Substitutions in an antibody Fv against cob(I)yrinic acid a,c-diamide adenosyltransferase

Target, cob(I)yrinic acid a,c-diamide adenosyltransferase: MIILYTGDGKGKTTAALGAAIRALGYGERVIIIQFLKSWKTGETLFLEELKKKNKNIEYYHFGSKEFITKKQNIKEARRTSKNVRLINKGDKEKAEKALELFIKKTRQTKQTRKEQQKPFLIVLDEINLTIHFKLLNKRSVLKAIKQASKQGINIILTGRYAPKEFYEIADLITEMKSKKHPFDKGILAKKGIDF

Starting heavy and light chains, each numbered sequentially: VH: EVQLVESGGGLVQPGGSLRLSCAASGFTFRSYVMTWVRQAPGKGLEWIGYIIPKVGLTYYASWAKSRSTISRDTSKNTVYLQMGSLRAEDMAVYYCAREEAKDGSYIDAWGQGTTVTVSS VL: AIRMTQSPSSFSASTGDRVTITCQASESIDDELSWYQQKPGKAPKLLIYYADKLQSGVPSRFSGSGSGTDFTLTISSLQPEDFATYYCAQNDSSPEQDTVFGGGTKVEIK

In silico complex, binder last:
Amino acid sequence: MIILYTGDGKGKTTAALGAAIRALGYGERVIIIQFLKSWKTGETLFLEELKKKNKNIEYYHFGSKEFITKKQNIKEARRTSKNVRLINKGDKEKAEKALELFIKKTRQTKQTRKEQQKPFLIVLDEINLTIHFKLLNKRSVLKAIKQASKQGINIILTGRYAPKEFYEIADLITEMKSKKHPFDKGILAKKGIDF
Amino acid sequence: EVQLVESGGGLVQPGGSLRLSCAASGFTFRSYVMTWVRQAPGKGLEWIGYIIPKVGLTYYASWAKSRSTISRDTSKNTVYLQMGSLRAEDMAVYYCAREEAKDGSYIDAWGQGTTVTVSS
Amino acid sequence: AIRMTQSPSSFSASTGDRVTITCQASESIDDELSWYQQKPGKAPKLLIYYADKLQSGVPSRFSGSGSGTDFTLTISSLQPEDFATYYCAQNDSSPEQDTVFGGGTKVEIK
């Protein structure tokens, strides 16, 4: 099953982590791969502790401690975030390493008596933006996702700006739309809710 | 055989609106993206917007966003374009087109177009 | 929005000539570029997708090359049916990026 969580509203990563928790509750193997970001949040703190105690979860993050964006968006991004920069070659290399890890984790499903079984669920958090920013080759990503799905691996794709092709390949699509936001009233991000 | 048939063109007055239809056949309608493109007399191709029929998601060119609506009826394999506040520069042939969506984004089939004339 | 600059805007050529048309994007579009042929009074027809992939049914005298910002359409030996206008197009998969056509290149008979 391929699941797409997209849209400009909040909740995409939270929904994916909720699905991961459910799978772990049934004793299933879960891999979480976060693209683009490498800063600490409530969920990263929890996942780092959880993976020490639960052998069914693997958690990896590849990304920048800074918010990255394109040249045409930098002025607007700086209005809402202090720690913003342009996309660079290092961001592409990190995204490529994350994709390589994904492919590797999907190929180790046979010939290994001592290795873990194939993952039940893989979460690709913020993968949509890697295509939007042209950090990953779209056709390579699509091929990898389809290959993993053919092996029976469930895959969650998250992020804003989902490419048109993800809507075609997805079996379940949830679009989260912003209707009202505290920032419109000058309410700042709240620890434990927004990060 | 893939077929895209536009209809609803004709003469409109400035400030009026157009309402175009595109009937699709010969392919799985829900598996493609549907796009509107126009061409003014003697001019190049100008993209208007698209719809993903599977989910109804739309996106528009910046110039078209405030006055255009693309919709679909999946039971009829039909895409619609409505555009208001028409001006002389909106006089064009309007094409319906199909975009590949499995392996990438490119238009792989075009309708023959329908002509919209805006009176002066 | 991305701008596509296509050159030349027109030129005259003879049957058998090698024809080269260029397209430049205002920022990198990787390989997300397609080429279309349009004859007078007709709808456009896809020739090349992903910068260098030949569409089924298109003669092998057509070829595309380039990536990033600079792209080229080549007709190795011009035929009578190739006198037409050629457009490049960038098709972004993202909701915030427009699909953009080049201004066109008219290939006329000398």
């Amino acid at each position: 099953m391929i699941i797409l969580y997209t849209g400009d509203g909040k909740g995409k990563t939270t929904a994916a982590l909720g699905a991961a928790i459910r799978a772990l509750g049934y004793g299933e193997r879960v891999i979480i791969i976060q693209f683009l970001k490498s800063w600490k949040t409530g969920e990263t703190l929890f996942l780092e502790e959880l993976k020490k105690k639960n052998k069914n979860i693997e958690y990896y993050h590849f990304g920048s401690k800074e918010f990255i964006t394109k040249k045409q968006n930098i002025k607007e991004a700086r209005r809402t975030s202090k720690n913003v920069r342009l996309i660079n070659k290092g961001d592409k290399e990190k995204a490529e390493k994350a994709l390589e890890l994904f492919i590797k984790k999907t190929r180790q499903t046979k010939q290994t008596r001592k290795e873990q079984q194939k993952p039940f669920l893989i979460v690709l958090d913020e993968i949509n933006l890697t295509i939007h920013f042209k950090l990953l080759n779209k056709r390579s990503v699509l091929k990898a996702i389809k290959q993993a799905s053919k092996q029976g691996i469930n895959i969650i794709l998250t992020g804003r700006y989902a490419p048109k092709e993800f809507y075609e390949i997805a079996d379940l699509i949830t679009e989260m739309k912003s209707k009202k936001h505290p920032f419109d009233k000058g309410i700042l991000a709240k620890k434990g809710i927004d990060f | 055989e893939v077929q895209l048939v536009e209809s609803g063109g004709g003469l409109v007055q400035p400030g009026g609106s157009l309402r175009l239809s595109c009937a699709a056949s010969g392919f799985t309608f829900r598996s493609y993206v549907m796009t509107w493109v126009r061409q003014a007399p003697g001019k190049g191709l100008e993209w208007i917007g698209y719809i993903i029929p599977k989910v109804g998601l739309t996106y528009y060119a910046s110039w078209a966003k405030s006055r255009s609506t693309i919709s679909r009826d999946t039971s009829k394999n039909t895409v619609y374009l409505q555009m208001g506040s028409l001006r002389a520069e909106d006089m064009a042939v309007y094409y319906c087109a199909r975009e590949e969506a499995k392996d990438g984004s490119y238009i792989d089939a075009w309708g023959q177009g329908t002509t919209v004339t805006v009176s002066s | 929005a991305i701008r596509m600059t296509q050159s030349p805007s027109s030129f005259s050529a003879s049957t058998g000539d090698r024809v080269t048309i260029t397209c430049q994007a205002s920022e990198s579009i990787d390989d997300e570029l397609s080429w279309y042929q349009q004859k007078p009074g007709k709808a456009p027809k896809l020739l090349i997708y992903y910068a260098d992939k030949l569409q089924s049914g298109v003669p092998s005298r057509f070829s595309g090359s380039g990536s990033g910002t600079d792209f080229t359409l080549t007709i190795s030996s011009l035929q009578p049916e190739d006198f037409a206008t050629y457009y490049c197009a960038q098709n972004d998969s993202s909701p915030e990026q427009d699909t953009v056509f080049g201004g066109g290149t008219k290939v006329e008979i000398k």

All structures and binding effects here were predicted by computation, and none was measured.

The first variant put serine in place of heavy Lys102, which grazed target Leu142, Lys146, Glu165 and Glu168, and glutamate in place of light Asp31, which formed a salt bridge with target Arg139. Against the starting design, predicted binding was about tied, so the start remained the running best. The Ser102 backbone hydrogen-bonded to target Lys146, while Glu31 traded its bridge for a hydrogen bond to target Asn137. Heavy Asp103 picked up Arg139, and heavy Lys54 lost a hydrogen bond to target Ala170. Gains and losses probably balanced.

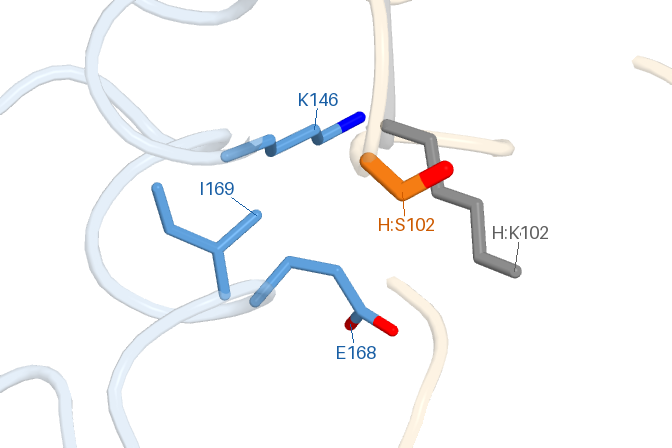
Serine in place of heavy Lys102 near target Lys146, Glu168 and Ile169, with the old side chain gray, the new one orange and target residues blue. Throughout, dashed lines are the polar contacts of just the one model drawn; some don't hold up in repeat predictions, and the text doesn't count them.

Next came valine in place of light Ser93, which hydrogen-bonded to target Lys138 and Glu165, lay against Pro163 and paired backbone to backbone with Lys164. The predicted effect on binding was unfavorable, and serine stayed. The variant could not be placed reliably, but valine has no hydroxyl and its branched side chain may have fitted poorly among these charged groups.

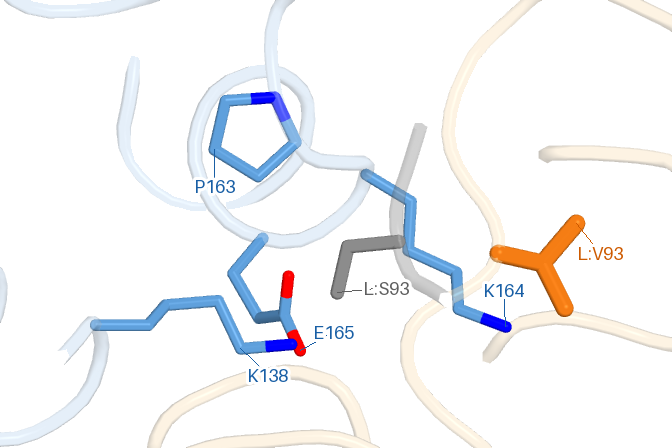
Valine in place of light Ser93, with target Lys138, Pro163, Lys164 and Glu165.

Glutamate in place of heavy Asp103, a salt-bridge partner of target Lys146, was combined with tryptophan in place of light Asp30, which only brushed target Lys134. This variant gained predicted affinity and became the running best. Glu103 kept the bridge and added a backbone hydrogen bond to target Arg139, while Trp30 lay across target Lys134, Leu136 and Asn137. Light Asp98 gained a bridge to target Lys164, and light Glu32 lost one to Lys134. The longer acid and the broad ring could each have helped.

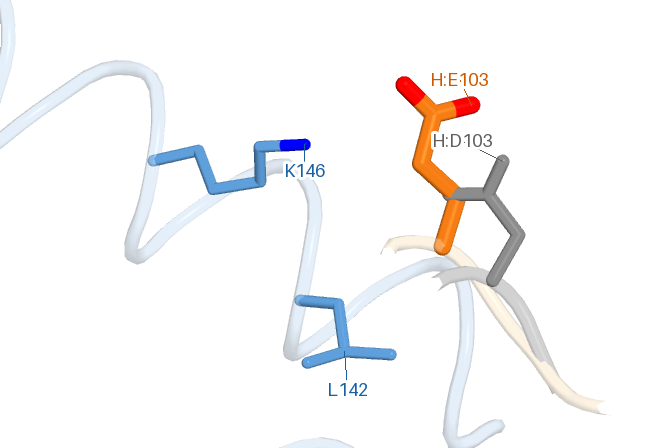
Glutamate in place of heavy Asp103, with target Leu142 and Lys146.

The following variant had tyrosine in place of heavy Gly104, which skimmed target Lys138, Arg139, Leu142 and Glu165, and glutamate in place of heavy Ser105, whose backbone hydrogen-bonded to Glu165. The predicted advantage went to the running best by a wide margin. No dependable pose emerged. A ring may have crowded the space that glycine occupied, and the new acid may have repelled Glu165.

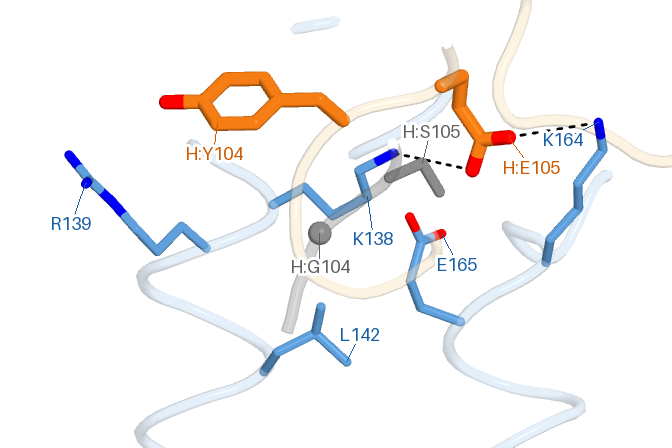
Tyrosine in place of heavy Gly104 and glutamate in place of heavy Ser105, with target Lys138, Arg139, Leu142, Lys164 and Glu165.

Histidine in place of heavy Ser31, at the fringe of target Glu168, came with glutamine in place of light Asp31, which leaned on target Arg139 and formed a salt bridge with it. The computed effect on binding was unfavorable, and neither was kept. The binding geometry was uncertain. Neutral glutamine cannot form that bridge, although the histidine may also have been responsible.

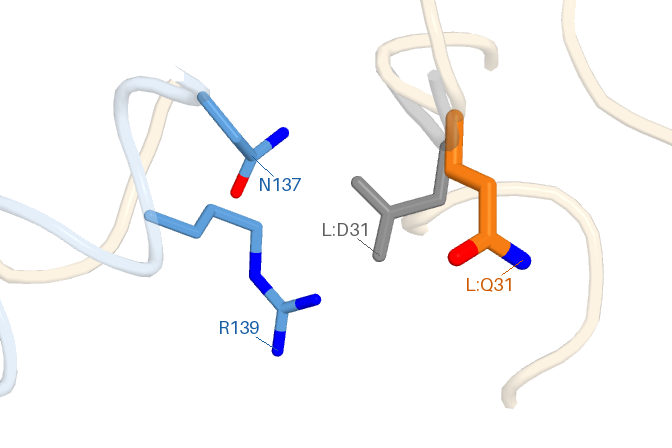
Glutamine in place of light Asp31, with target Asn137 and Arg139.

Threonine in place of heavy Gly104 was then tested alone, at the spot bordering target Lys138, Arg139, Leu142 and Glu165. The variant was predicted to lose a great deal of affinity and was discarded. It too lacked a credible pose. Since even a modest side chain was costly, the loop probably needed either the clearance or the backbone angles that glycine allows. A residue with little direct contact can still be essential.

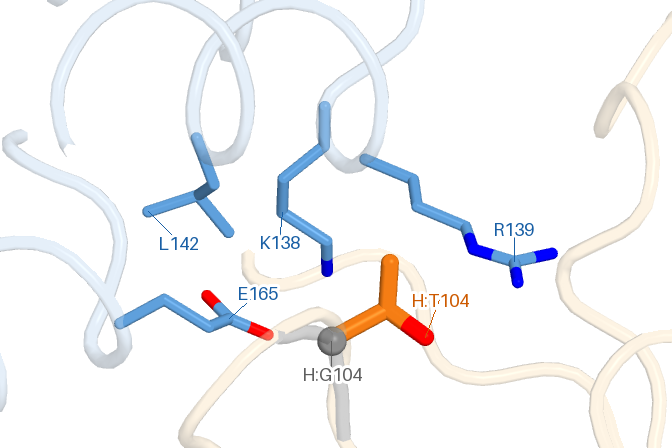
Threonine in place of heavy Gly104, with target Lys138, Arg139, Leu142 and Glu165.

Another variant carried glycine in place of both light Ser94, which grazed target His132, and light Pro95, which rested on target Tyr161. In predicted binding the advantage went to the variant, which became the running best. Gly94 lightly touched target Ile131 and His132, and the Gly95 backbone hydrogen-bonded to His132. Light Ser93 stopped packing on target Lys138, and light Asp98 lost its bridge to Lys164. Added flexibility may have let the third light-chain binding loop settle more comfortably.

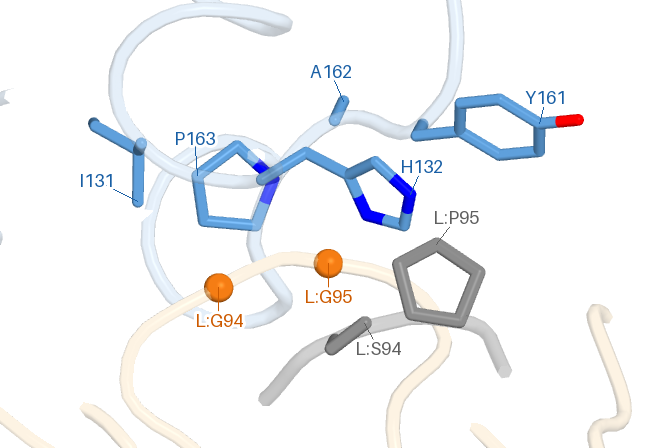
Glycine in place of light Ser94 and Pro95, with the old binder laid onto the new pose near target Ile131, His132, Tyr161, Ala162 and Pro163.

Glycine in place of light Trp30, which covered target Lys134, Leu136 and Asn137, was paired with serine in place of light Gly95, whose backbone bonded to target His132. The predicted effect was roughly null, and the running best stood. Gly30 barely reached Asn137, while Ser95 hydrogen-bonded to target Gln72. Either that bond offset the lost packing, or the tryptophan mattered less than its size suggested.

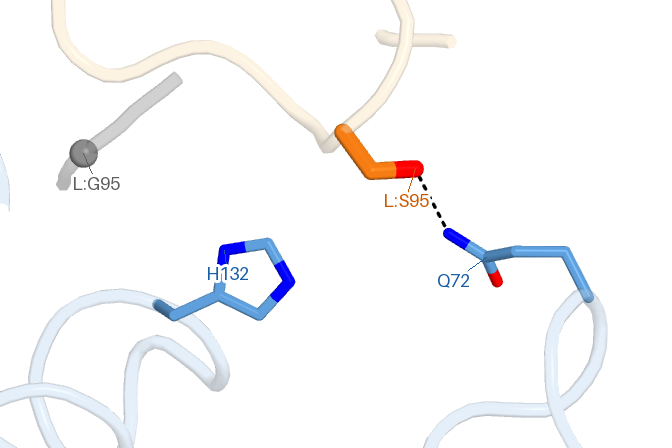
Serine in place of light Gly95, with the old binder laid onto the new pose near target Gln72 and His132.

Next were phenylalanine in place of heavy Tyr50, which packed against target Lys164, and tryptophan in place of light Tyr50, which packed against target Arg139. The variant gained modelled affinity and took over as the running best. Both rings kept their partners, and light Gln97 gained a hydrogen bond to the Lys164 backbone. Aromatic faces suit the long, positively charged side chains of lysine and arginine. A broader ring on one chain or the loss of a hydroxyl on the other may have improved the fit.

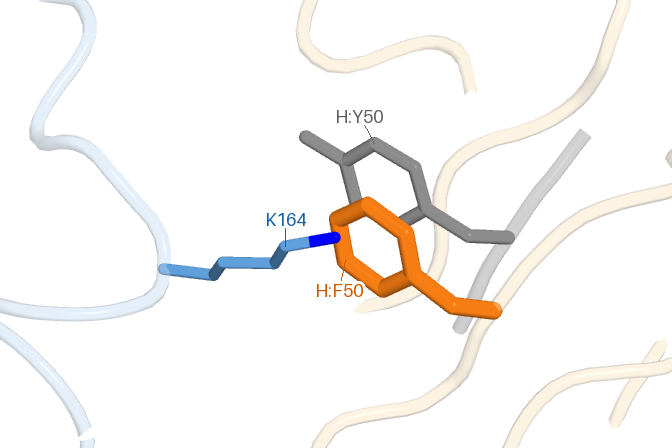
Phenylalanine in place of heavy Tyr50, with target Lys164.

Alanine in place of heavy Ser105, which held target Glu165 through both backbone and side chain, came with methionine in place of light Trp50, the ring against target Arg139. The prediction strongly favored the running best, which was retained. The variant's placement was unreliable. It lacked both a hydroxyl for the glutamate and an aromatic face for the arginine, and either loss could have been decisive.

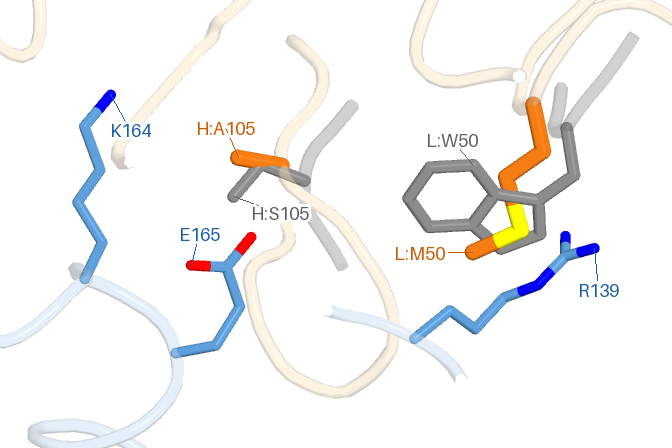
Alanine in place of heavy Ser105 and methionine in place of light Trp50, with target Arg139, Lys164 and Glu165.

Arginine in place of heavy Ser31, near target Glu168, was joined by aspartate in place of light Ser28, which just reached target Lys134. The expected effect on binding was unfavorable, so both serines stayed. Each new residue remained on the periphery, and neither formed a salt bridge despite an opposite charge nearby. The contacts did not explain the decline.

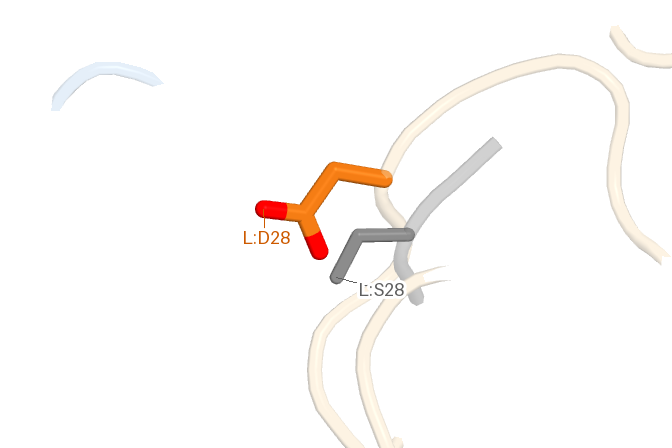
Aspartate in place of light Ser28, with no target residue close enough to be drawn.

A further variant placed tyrosine in place of light Ser28, beside target Lys134, and threonine in place of light Trp30, which spanned Lys134, Leu136 and Asn137. It roughly kept its predicted affinity and was not adopted. The Tyr28 backbone hydrogen-bonded to Lys134, and Thr30 both touched and hydrogen-bonded to Asn137. Heavy Lys102, heavy Glu103 and light Asn91 gained contacts, but heavy Ser105 and light Gly95 lost backbone hydrogen bonds. These exchanges apparently cancelled out.

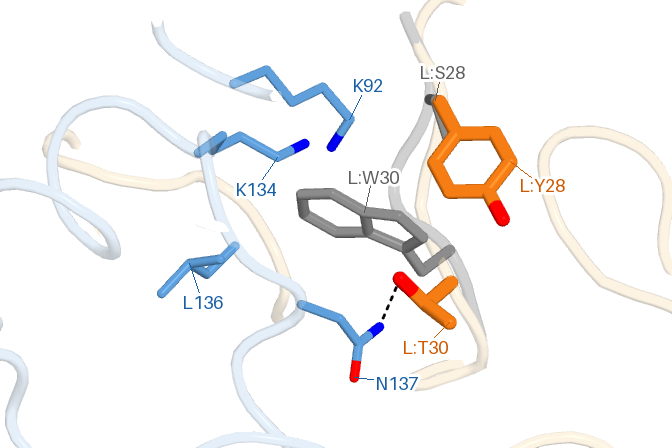
Tyrosine in place of light Ser28 and threonine in place of light Trp30, with target Lys92, Lys134, Leu136 and Asn137.

Serine in place of light Asp92 followed, at a position that by then only skirted target Lys134 and Lys138. The predicted advantage lay with the variant, making it the running best. Ser92 hydrogen-bonded to target Lys164 and, through its backbone, to Lys138. Light Asn91 also bonded to Lys164, and light Glu32 no longer sat close to the like charge of target Glu165, although heavy Ser105 lost its backbone bond there. A small neutral residue probably suited this mixed-charge patch better than an acid without a firm partner.

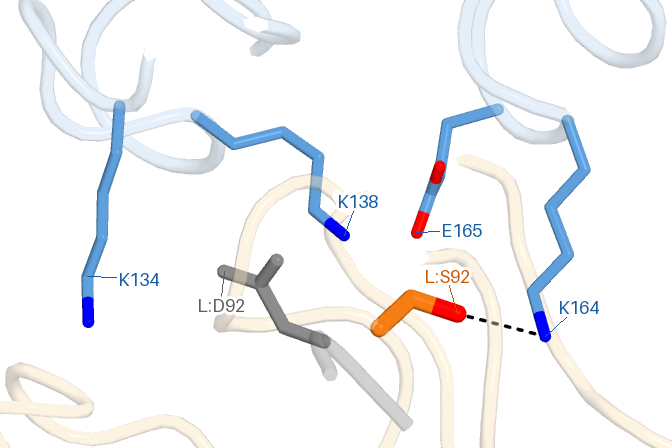
Serine in place of light Asp92, with target Lys134, Lys138, Lys164 and Glu165.

Tyrosine in place of heavy Ser31, which scarcely met target Glu168, was tested by itself. Its predicted effect on binding was unfavorable, and serine was kept. The ring made no more contact than serine had, leaving the cause unclear. All the variants with a larger residue here had fared worse, though only this one isolated the position.

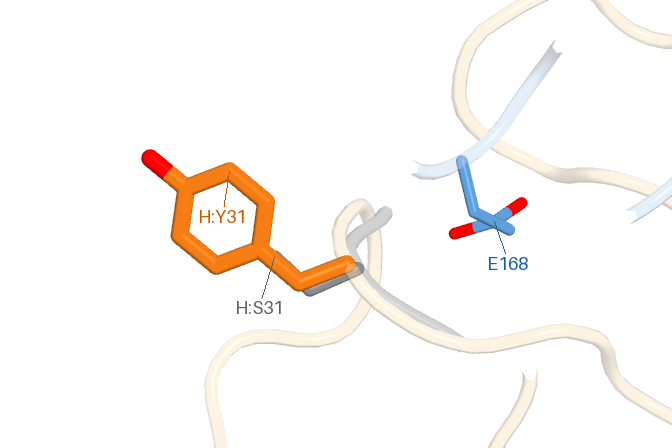
Tyrosine in place of heavy Ser31, with target Glu168.

Aspartate in place of light Trp30, which lay over target Lys134, Leu136 and Asn137, was combined with proline in place of light Asn91, a hydrogen-bond partner of target Lys164. The variant lost predicted affinity and was set aside. Asp30 only grazed Asn137, and Pro91 made no lasting contact. Light Ser92 gained a backbone bond to Lys164, but light Ser28 lost its bond to Lys134, light Asp31 and Glu32 stopped packing on target Arg139, and Glu32 again neared target Glu165. Earlier variants without Trp30 had tied, so the proline or the added charge was a likelier cause than loss of the ring alone.

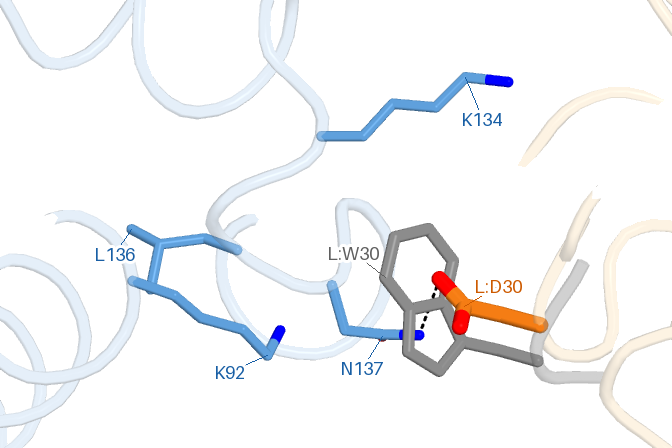
Aspartate in place of light Trp30, with target Lys92, Lys134, Leu136 and Asn137.

The overall best design carried heavy Phe50 and Glu103 with light Trp30, Trp50, Ser92, Gly94 and Gly95. It was predicted to bind far better than the start, and its interface was modelled with confidence.

Final sequences: VH: EVQLVESGGGLVQPGGSLRLSCAASGFTFRSYVMTWVRQAPGKGLEWIGFIIPKVGLTYYASWAKSRSTISRDTSKNTVYLQMGSLRAEDMAVYYCAREEAKEGSYIDAWGQGTTVTVSS VL: AIRMTQSPSSFSASTGDRVTITCQASESIWDELSWYQQKPGKAPKLLIYWADKLQSGVPSRFSGSGSGTDFTLTISSLQPEDFATYYCAQNSSGGEQDTVFGGGTKVEIK

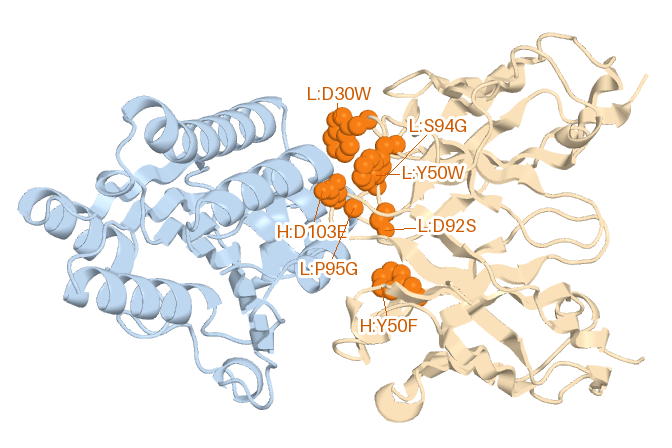
The final complex, with the target pale blue, the binder pale orange and the side chains that differ from the start as orange spheres.

The predictions favor a binder that meets this target's basic residues with well-placed acids and aromatic rings. Target Lys164 was held by heavy Glu99 and Phe50 and by hydrogen bonds from light Asn91, Ser92 and Gln97, while target Arg139 was held by light Asp31 and Trp50. Heavy Glu103, light Glu32 and light Glu27 paired with target Lys146, Lys138 and Lys134, respectively. Heavy Ile52, Val55 and Leu57 supplied hydrophobic packing on target Tyr167. Light Trp30 covered the patch around target Leu136, though smaller residues were tolerated alongside other substitutions.

Around target Glu165, the predictions favor small residues: glycine at heavy 104 and serine at heavy 105, light 92 and light 93, with flexible glycines further along at light 94 and 95. They argue most clearly against a side chain at heavy 104, valine at light 93, bulk at heavy 31 and an acid at light 92. Removing the charge at light 31, the ring at light 50 or the hydroxyl at heavy 105 also looks risky, as does proline at light 91, although each was tested only with another substitution.